# A nanobody at the glutamate-bearing helix of SpoIIID

One glutamate stands out on a helix near the N-terminus of SpoIIID, a bacterial transcriptional regulator of sporulation: three consecutive residues of the starting nanobody make hydrogen bonds to it. All structures and effects here come from comparing computer predictions, and none is measured.

Target: MHDYIKERTLKIGEYIVETRNTVRTIAREFGVSKSTVHKDLTERLPEINPDLANRVKEILEYHKSIRHLRGGEATKMKYHKEDEPQIESKNFESRKGVSSGL

Starting nanobody: QVQLQESGGGLVQPGGSLRLSCAASGFTFSDYSMSWVRQAPEKGLEWVSTIGSLTGLTYYKDSVKGRFTVSRDNAKNTLYLQMNSLKPEDAAQYYCARVRIISPNPDRVRIELRGQGTQVTVSS

The two are predicted to dock like this:
């Protein structure tokens, strides 16, 4: 596996565990396709860091299990992921509780 | 009680080295991403380095890349910063911080907890 792809895979895996964001959001944030993110998390990550891959799998299964809710009511609930680290929506429902970084 | 305590600062000549330590207590250290940030007199807070909790990936401000090395020892609840080839512009109060990663850009972190800092002085 190319070193660039290995590093991207680990970054994406850590990011999803930290934020609990959806694949769509991660793809937008990282500037890659949704299929690339999904392949990184489900095919590449297990070969690099199996323990991280297992944690990511649980998050992906959770997203899958609430997909019908996310079409409406579940959109509001994503602000409540672990202490509301806020999906920093720059649009309508942004809740900005974060300190600015440097 | 949750605490971060930095140590290892001091006076060095340009080109010298220091190793900073940060002892963490009161929380499960291995669960958190950690950063070093610094502040020079009359300047704002500046991000220096981050180490990820789950991956151990390290990130550096461009001006310190290749000279500074961040590391952690989860068994000792300790974060380290090895600073080599120190320059006068590296002089600052250095802080250990517990952070949340909130962006693919590693200098965009949310600081949840910060220590009192340790002073690094570089003089000829």
């Amino acid at each position: 596996m190319h070193d660039y792809i290995k590093e991207r895979t680990l970054k994406i895996g850590e990011y999803i565990v930290e934020t609990r964001n959806t694949v769509r959001t991660i793809a937008r944030e990282f500037g890659v396709s949704k299929s690339t993110v999904h392949k990184d998390l489900t095919e590449r990550l297990p070969e690099i860091n199996p323990d991280l891959a297992n944690r990511v799998k649980e998050i992906l299964e959770y997203h899958k299990s609430i997909r019908h809710l996310r079409g409406g009511e579940a959109t509001k609930m994503k602000y409540h992921k672990e202490d509301e680290p806020q999906i920093e929506s720059k649009n309508f429902e942004s809740r900005k509780g974060v300190s600015s970084g440097l | 009680q949750v605490q971060l305590q930095e140590s290892g600062g001091g006076l060095v000549q340009p080109g010298g080295s220091l190793r900073l330590s940060c002892a963490a207590s009161g929380f499960t250290f291995s669960d958190y991403s950690m950063s070093w940030v610094r502040q020079a007199p009359e300047k704002g807070l500046e991000w220096v380095s981050t180490i990820g909790s789950l991956t151990g990936l390290t990130y550096y401000k461009d001006s310190v890349k290749g000279r500074f090395t961040v590391s952690r020892d989860n068994a000792k609840n300790t974060l380290y910063l090895q600073m080599n080839s120190l320059k006068p512009e590296d002089a600052a109060q250095y802080y250990c911080a517990r952070v949340r990663i909130i962006s693919p850009n590693p200098d965009r972190v949310r600081i949840e907890l910060r220590g009192q800092g340790t002073q690094v002085t570089v003089s000829s």

Numbering runs sequentially along each chain, with no antibody scheme. The glutamate is target Glu14, and its partners are Ser53, Leu54 and Thr55 in the binder's CDR2. One turn along, target Glu18 meets binder Ser33 and Arg100, while Pro104 in CDR3 rests on target Tyr15, Glu29 and Phe30. Each round mutates the best design so far, which I call the template.

## CDR2 and CDR3 across the helical face

In round 1, introduce L57W/P104V and what you get is a large decline in predicted binding. In the template, Leu57 of CDR2 lies against target Leu10, and Pro104 covers the aromatic patch. The variant cannot be placed reliably. Tryptophan may be too bulky, or the loop may miss proline's rigidity, but the two cannot be separated here.

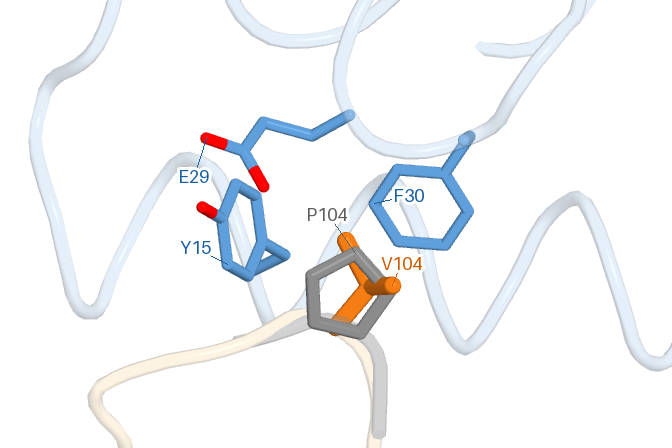
P104V overlaid on the template's pose, with the old side chain gray, the new one orange, and target Tyr15, Glu29 and Phe30 blue. Here and below, any dashes link polar atoms that lie close in one sampled model; a bond that most other predictions lack is treated as absent in the text.

With G52A/I102L/R110E in place in round 2, the binder is predicted to outperform the template, and it takes over that role. Ala52 packs against target Glu14, which the glycine only grazed. In CDR3, residue 102 stays marginal, and residue 110 trades a brush with target Pro85 for packing on Arg95. As the pose shifts, binder Leu54 gains target Glu14 and loses Arg55. The added methyl and the reversed charge are both plausible contributors, though neither is isolated.

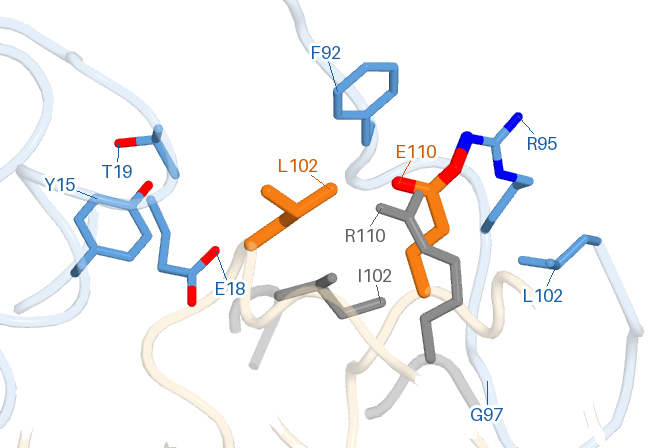
R110E and I102L, with target residues including Tyr15, Thr19, Phe92 and Arg95.

Round 3, Y59M/R100N, is likely detrimental to binding. Met59 in CDR2 keeps the tyrosine's contact with target Lys11 and adds Arg8. Asn100, however, loses the arginine's hydrogen bond to the target backbone at Glu18, and the binder adopts a different pose. I suspect asparagine is too short, although either mutation could be responsible.

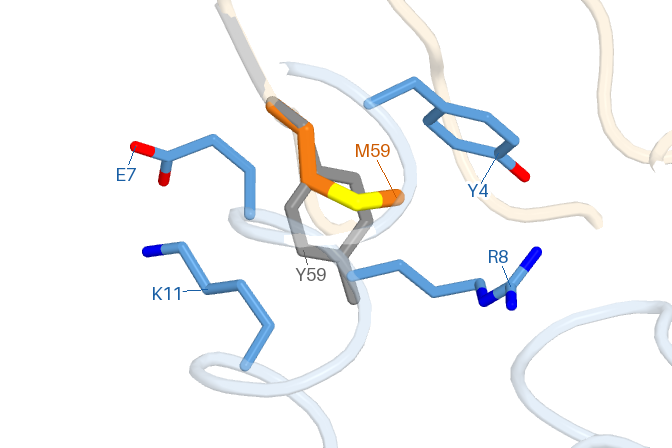
Y59M beside target Tyr4, Glu7, Arg8 and Lys11, with the old binder laid onto the new pose.

## CDR3, the aromatic patch and the target's tail

Swapped into the template in round 4, P104S leaves predicted binding about the same. Serine still packs on target Glu29 and Phe30, giving up Tyr15 but adding hydrogen bonds to Glu29. In the shifted pose, binder Ser103 also bonds to that glutamate, while binder Trp47 and Arg108 reach target Phe92 and Asn91. The new polar contacts may only repay the cost of shedding water and loosening the loop. The template keeps its proline.

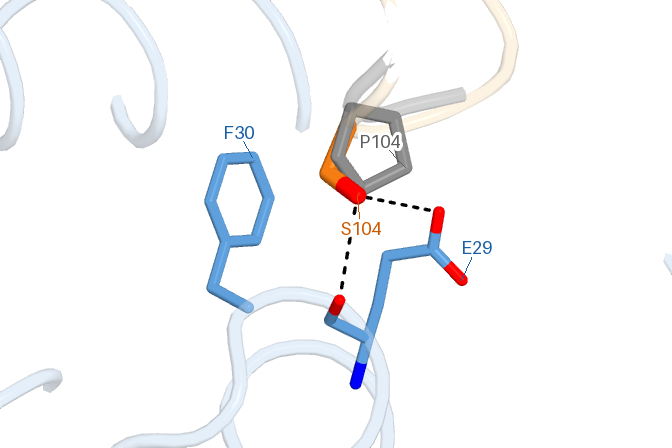
P104S beside target Glu29 and Phe30, with the old binder laid onto the new pose.

Introduce I111N in round 5 and predicted binding falls sharply. This CDR3 isoleucine only skims target Val98, so its contacts do not explain why the variant finds no dependable pose. A hydrophobic side chain here may support the binder's own loop.

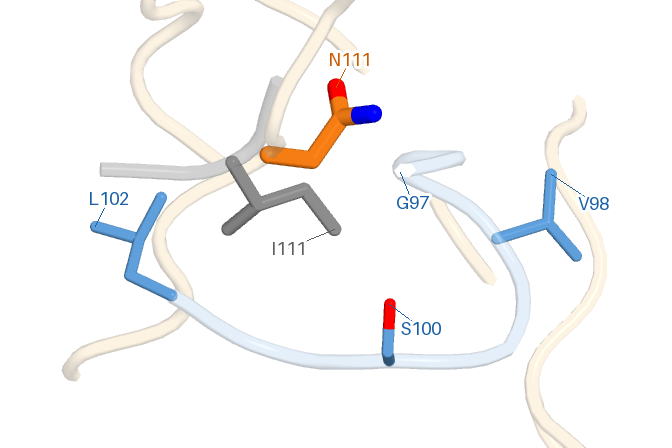
I111N overlaid on the template's pose, near target Gly97, Val98, Ser100 and Leu102.

With S103I in place in round 6, the modelled binder falls far short of the template. Ser103 makes only glancing contact with target Tyr15, yet isoleucine leaves the binding mode unresolved. Perhaps this part of CDR3 has no room for a large, branched side chain.

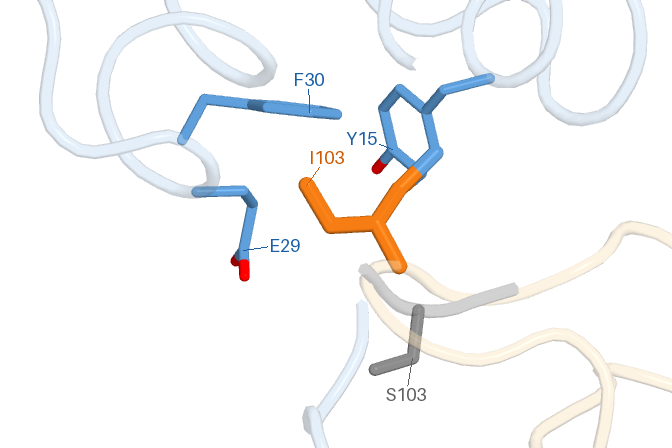
S103I beside target Tyr15, Glu29 and Phe30.

Round 7, R100I/E110K/L113G, is likely very harmful to binding, and no trustworthy pose emerges. Isoleucine cannot make Arg100's side-chain hydrogen bond to the target's Glu18 backbone, and Lys110 brings positive charge to a position that lay against target Arg95. Leu113 has no stable target contact, but glycine could loosen the base of CDR3. Any of these might account for the loss.

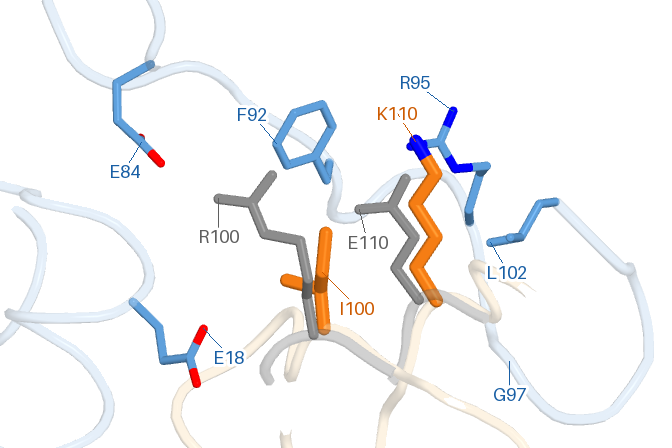
E110K and R100I overlaid on the template's pose, with target residues including Glu18, Phe92 and Arg95.

## CDR2 around Glu14

Swapped in for round 8, T55H/S103F/V109Y severely impairs predicted binding. Thr55 packs on target Leu10 and Glu14, bonding to the latter through both backbone and hydroxyl. In CDR3, Ser103 and Val109 only brush target Tyr15 and Arg95, respectively. All three become rings, so crowding is a reasonable guess, but there is no reliable pose to check it against.

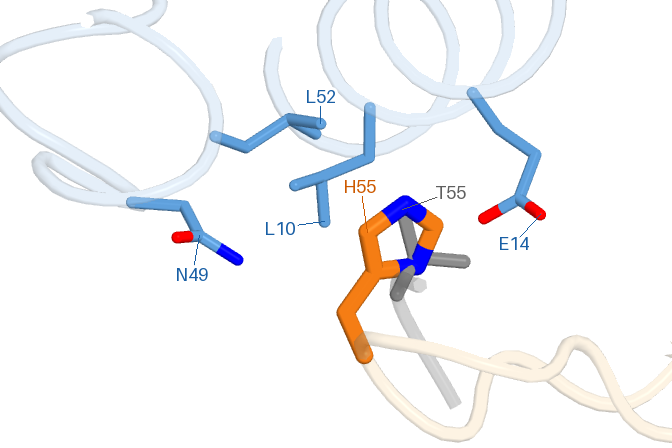
T55H overlaid on the template's pose, among target Leu10, Glu14, Asn49 and Leu52.

Introduce S53A in round 9 and you get an improvement in predicted binding, which is carried forward. By this stage Ser53 only grazes target Glu14 and Glu18, whereas Ala53 makes the backbone hydrogen bond to Glu14 seen in the starting design. The pose shifts, bringing binder Leu45 and Ile111 onto target Phe92. My reading is that dropping an underused hydroxyl lets the main chain settle against the glutamate.

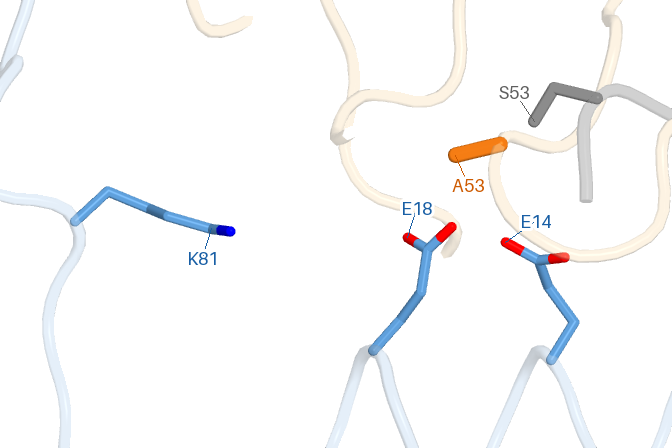
S53A with target Glu14, Glu18 and Lys81.

## CDR3 between Glu18 and the target's tail

With I101H/V109H/E112N in place in round 10, the binder is expected to underperform the template badly. Ile101 packs on target Glu18 and bonds to it through its backbone, while Val109 and Glu112 lightly touch the target's tail near Asn91 and Gln86. The variant has no convincing placement. Position 101 has the most contact to lose, but its share of the damage is unknown.

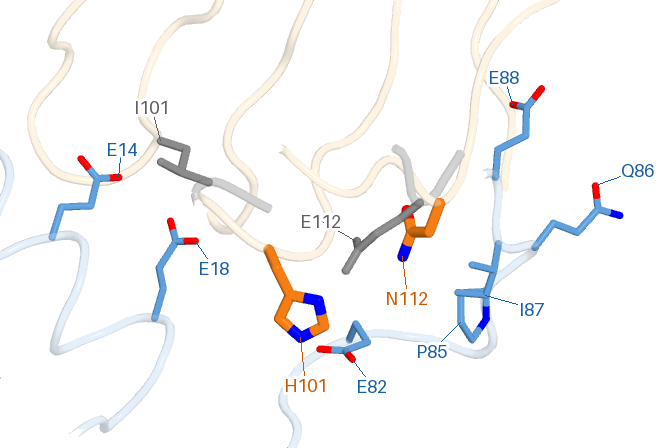
E112N and I101H, with target residues including Glu14, Glu18, Pro85, Gln86 and Ile87.

Round 11, L102I/D107E, is likely beneficial for binding, and both mutations join the template. Residue 102 returns to isoleucine and remains peripheral, near target Tyr15, Thr19 and Gln86. Glu107 gives up the aspartate's packing and hydrogen bond at target Ser94. These local contacts do not explain the gain, which may come from a shift that lets binder Ile101 pack on target Glu14.

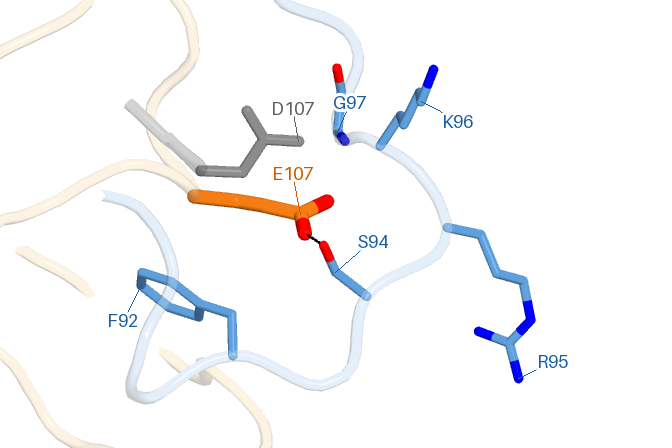
D107E near target Phe92, Ser94, Arg95, Lys96 and Gly97.

Swapped into the template in round 12, I102L/E107D/E110R impairs predicted binding. This undoes the previous round and restores the original Arg110, which loses the glutamate's faint contact with target Pro85 and Ile87. The larger changes lie elsewhere. Binder Arg100 gains a salt bridge to target Glu18, but Ser33 and Ile101 lose their hydrogen bonds to it, and Ile101 comes off target Glu14. The salt bridge apparently does not make up for those losses.

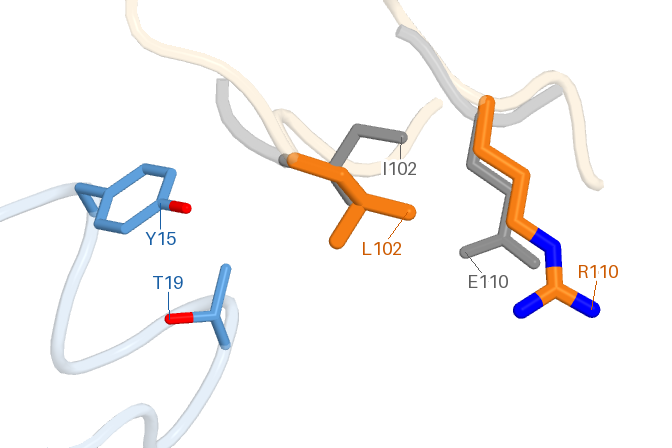
I102L and E110R with target Tyr15 and Thr19, the old binder laid onto the new pose.

Introduce P106L in round 13 and the result is a steep drop in predicted binding. Pro106 has no lasting target contact, whereas leucine packs on target Lys11, Glu14 and Tyr15. The pose moves, however, and binder Arg100 and Ile101 both lose their hydrogen bonds with target Glu18. The new packing seems to displace more useful contacts, and proline may also have been shaping the loop.

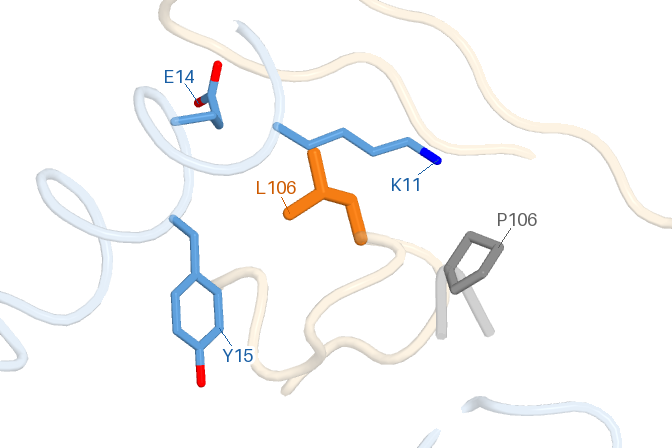
P106L beside target Lys11, Glu14 and Tyr15, with the old binder laid onto the new pose.

With R100F/S103D/P104E in place in round 14, the binder is predicted to fare far worse than the template, and its pose is uncertain. Phenylalanine cannot reproduce the arginine's bond to the target's Glu18 backbone. The other mutations put two acids near target Glu29, where Pro104 was packing, so charge repulsion may contribute too.

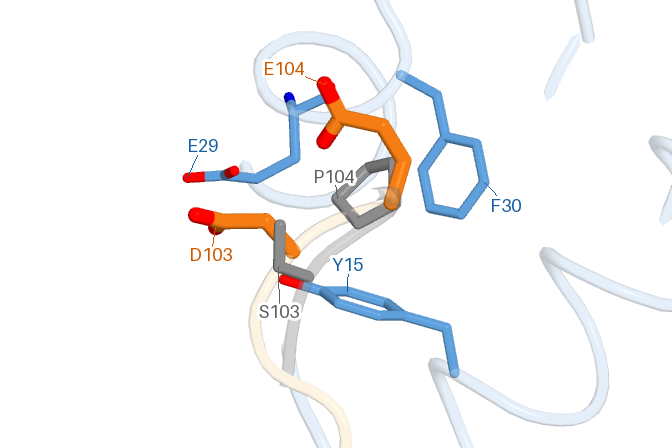
P104E and S103D overlaid on the template's pose, beside target Tyr15, Glu29 and Phe30.

## The helix from Leu10 to Glu18 and its surroundings

Round 15, S33R/L57V/P104T, is likely strongly detrimental to binding. In the template, Ser33 of CDR1 bonds to target Glu18, Leu57 covers target Leu10 and Lys11, and Pro104 sits on target Glu29 and Phe30. The variant yields no credible pose. Arginine may be too large despite its complementary charge, or valine too short, and threonine cannot be cleared either.

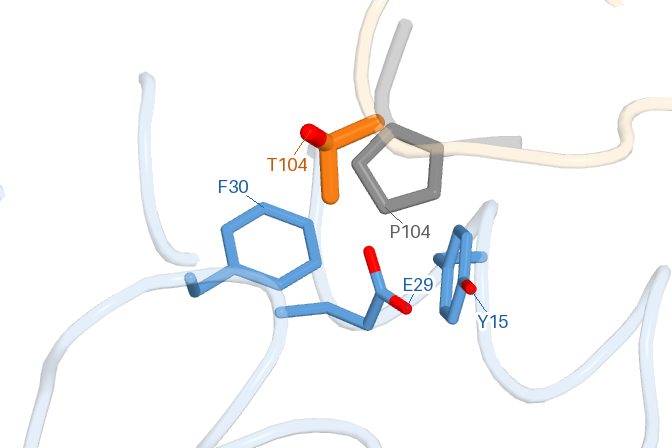
P104T beside target Tyr15, Glu29 and Phe30.

Swapped in for round 16, Y59K/R108E/E110D greatly weakens predicted binding and leaves the pose undetermined. Tyr59 packs on target Lys11, and Arg108 now forms a salt bridge with target Glu88, so both replacements would bring like charges together. Glu110 only skirts target Pro85 and Ile87, which makes its shortening a less obvious suspect.

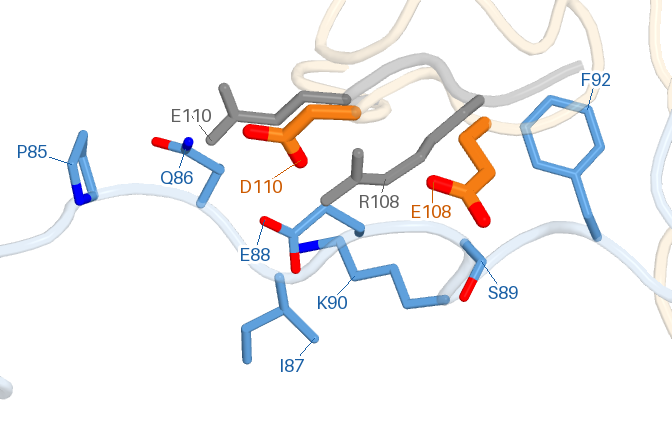
R108E and E110D overlaid on the template's pose, with target residues including Pro85, Ile87 and Glu88.

Introduce T55I in round 17 and predicted binding declines. Isoleucine keeps the backbone bond to target Glu14 and the packing on Leu10, and it reaches target Leu52, but threonine's hydroxyl bond and packing on Glu14 are gone. As the binder shifts, Leu54 leaves target Leu52, Arg100 releases the target's Glu18 backbone, and Ile101 moves from target Glu14 to Tyr15. This suggests that the hydroxyl helps keep the whole interface in register.

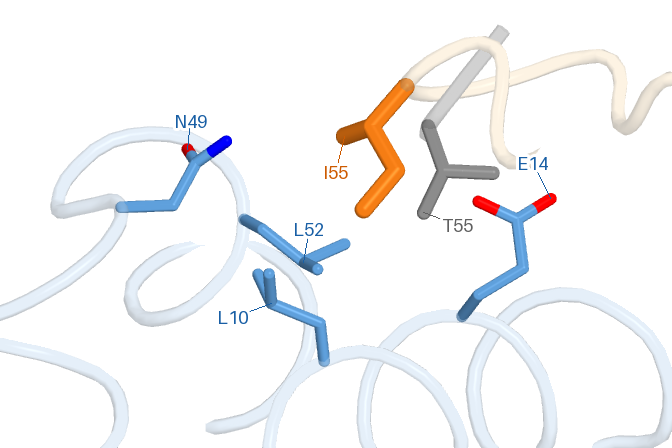
T55I among target Leu10, Glu14, Asn49 and Leu52.

With T55E/R100L in place in round 18, the modelled binder trails the template by a wide margin and has no well-defined pose. Glu55 would set a carboxylate against target Glu14, and the Leu100 side chain cannot bond to the target's Glu18 backbone. Both anchors are probably disturbed at once.

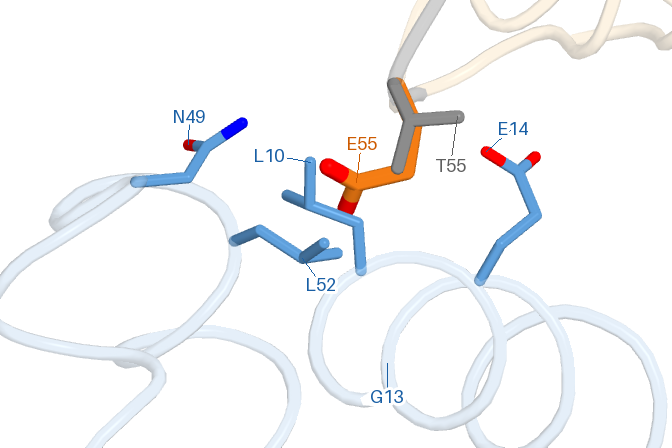
T55E overlaid on the template's pose, among target Leu10, Gly13, Glu14, Asn49 and Leu52.

## The whole interface

The best design is the template from round 11, which differs from the start by G52A/S53A/D107E/R110E. It is predicted to bind far better than the starting nanobody, with moderate confidence in the modelled interface.

Final nanobody: QVQLQESGGGLVQPGGSLRLSCAASGFTFSDYSMSWVRQAPEKGLEWVSTIAALTGLTYYKDSVKGRFTVSRDNAKNTLYLQMNSLKPEDAAQYYCARVRIISPNPERVEIELRGQGTQVTVSS

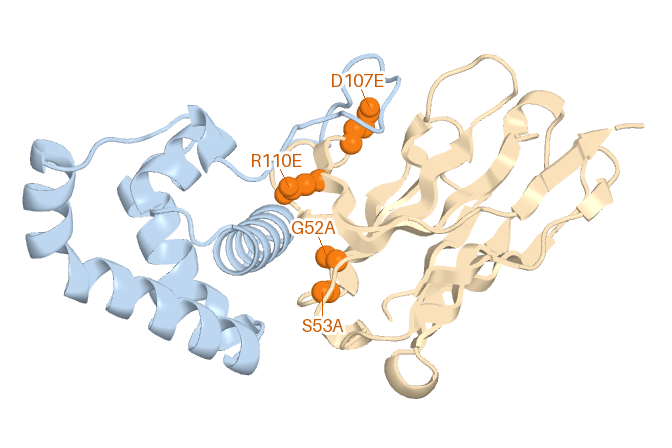
The final complex, with the target pale blue, the binder pale orange, and side chains that differ from the start as orange spheres.

The predictions favor a binder that holds target Glu14 and Glu18 through close packing and hydrogen bonds, many involving the main chain. Around Glu14, that means small residues such as alanine at binder positions 52 and 53, leucine at 54 and threonine's hydroxyl at 55. Around Glu18, the favored arrangement has a small hydrogen-bonding Ser33, a long donor in Arg100 and a hydrophobic Ile101 spanning both glutamates, although none of these three is mutated alone.

At the edges, binder Leu57 and Tyr59 supply packing over target Leu10 and Lys11, and Arg108 offers positive charge to target Glu88. Either proline or serine suits binder position 104, against target Glu29 and Phe30. The predictions also favor keeping binder Ser103, Pro106 and Ile111, however little they touch the target. They argue against like charges facing each other, added bulk at 55 or 103, and new contacts that cost the hydrogen bonds to the two central glutamates.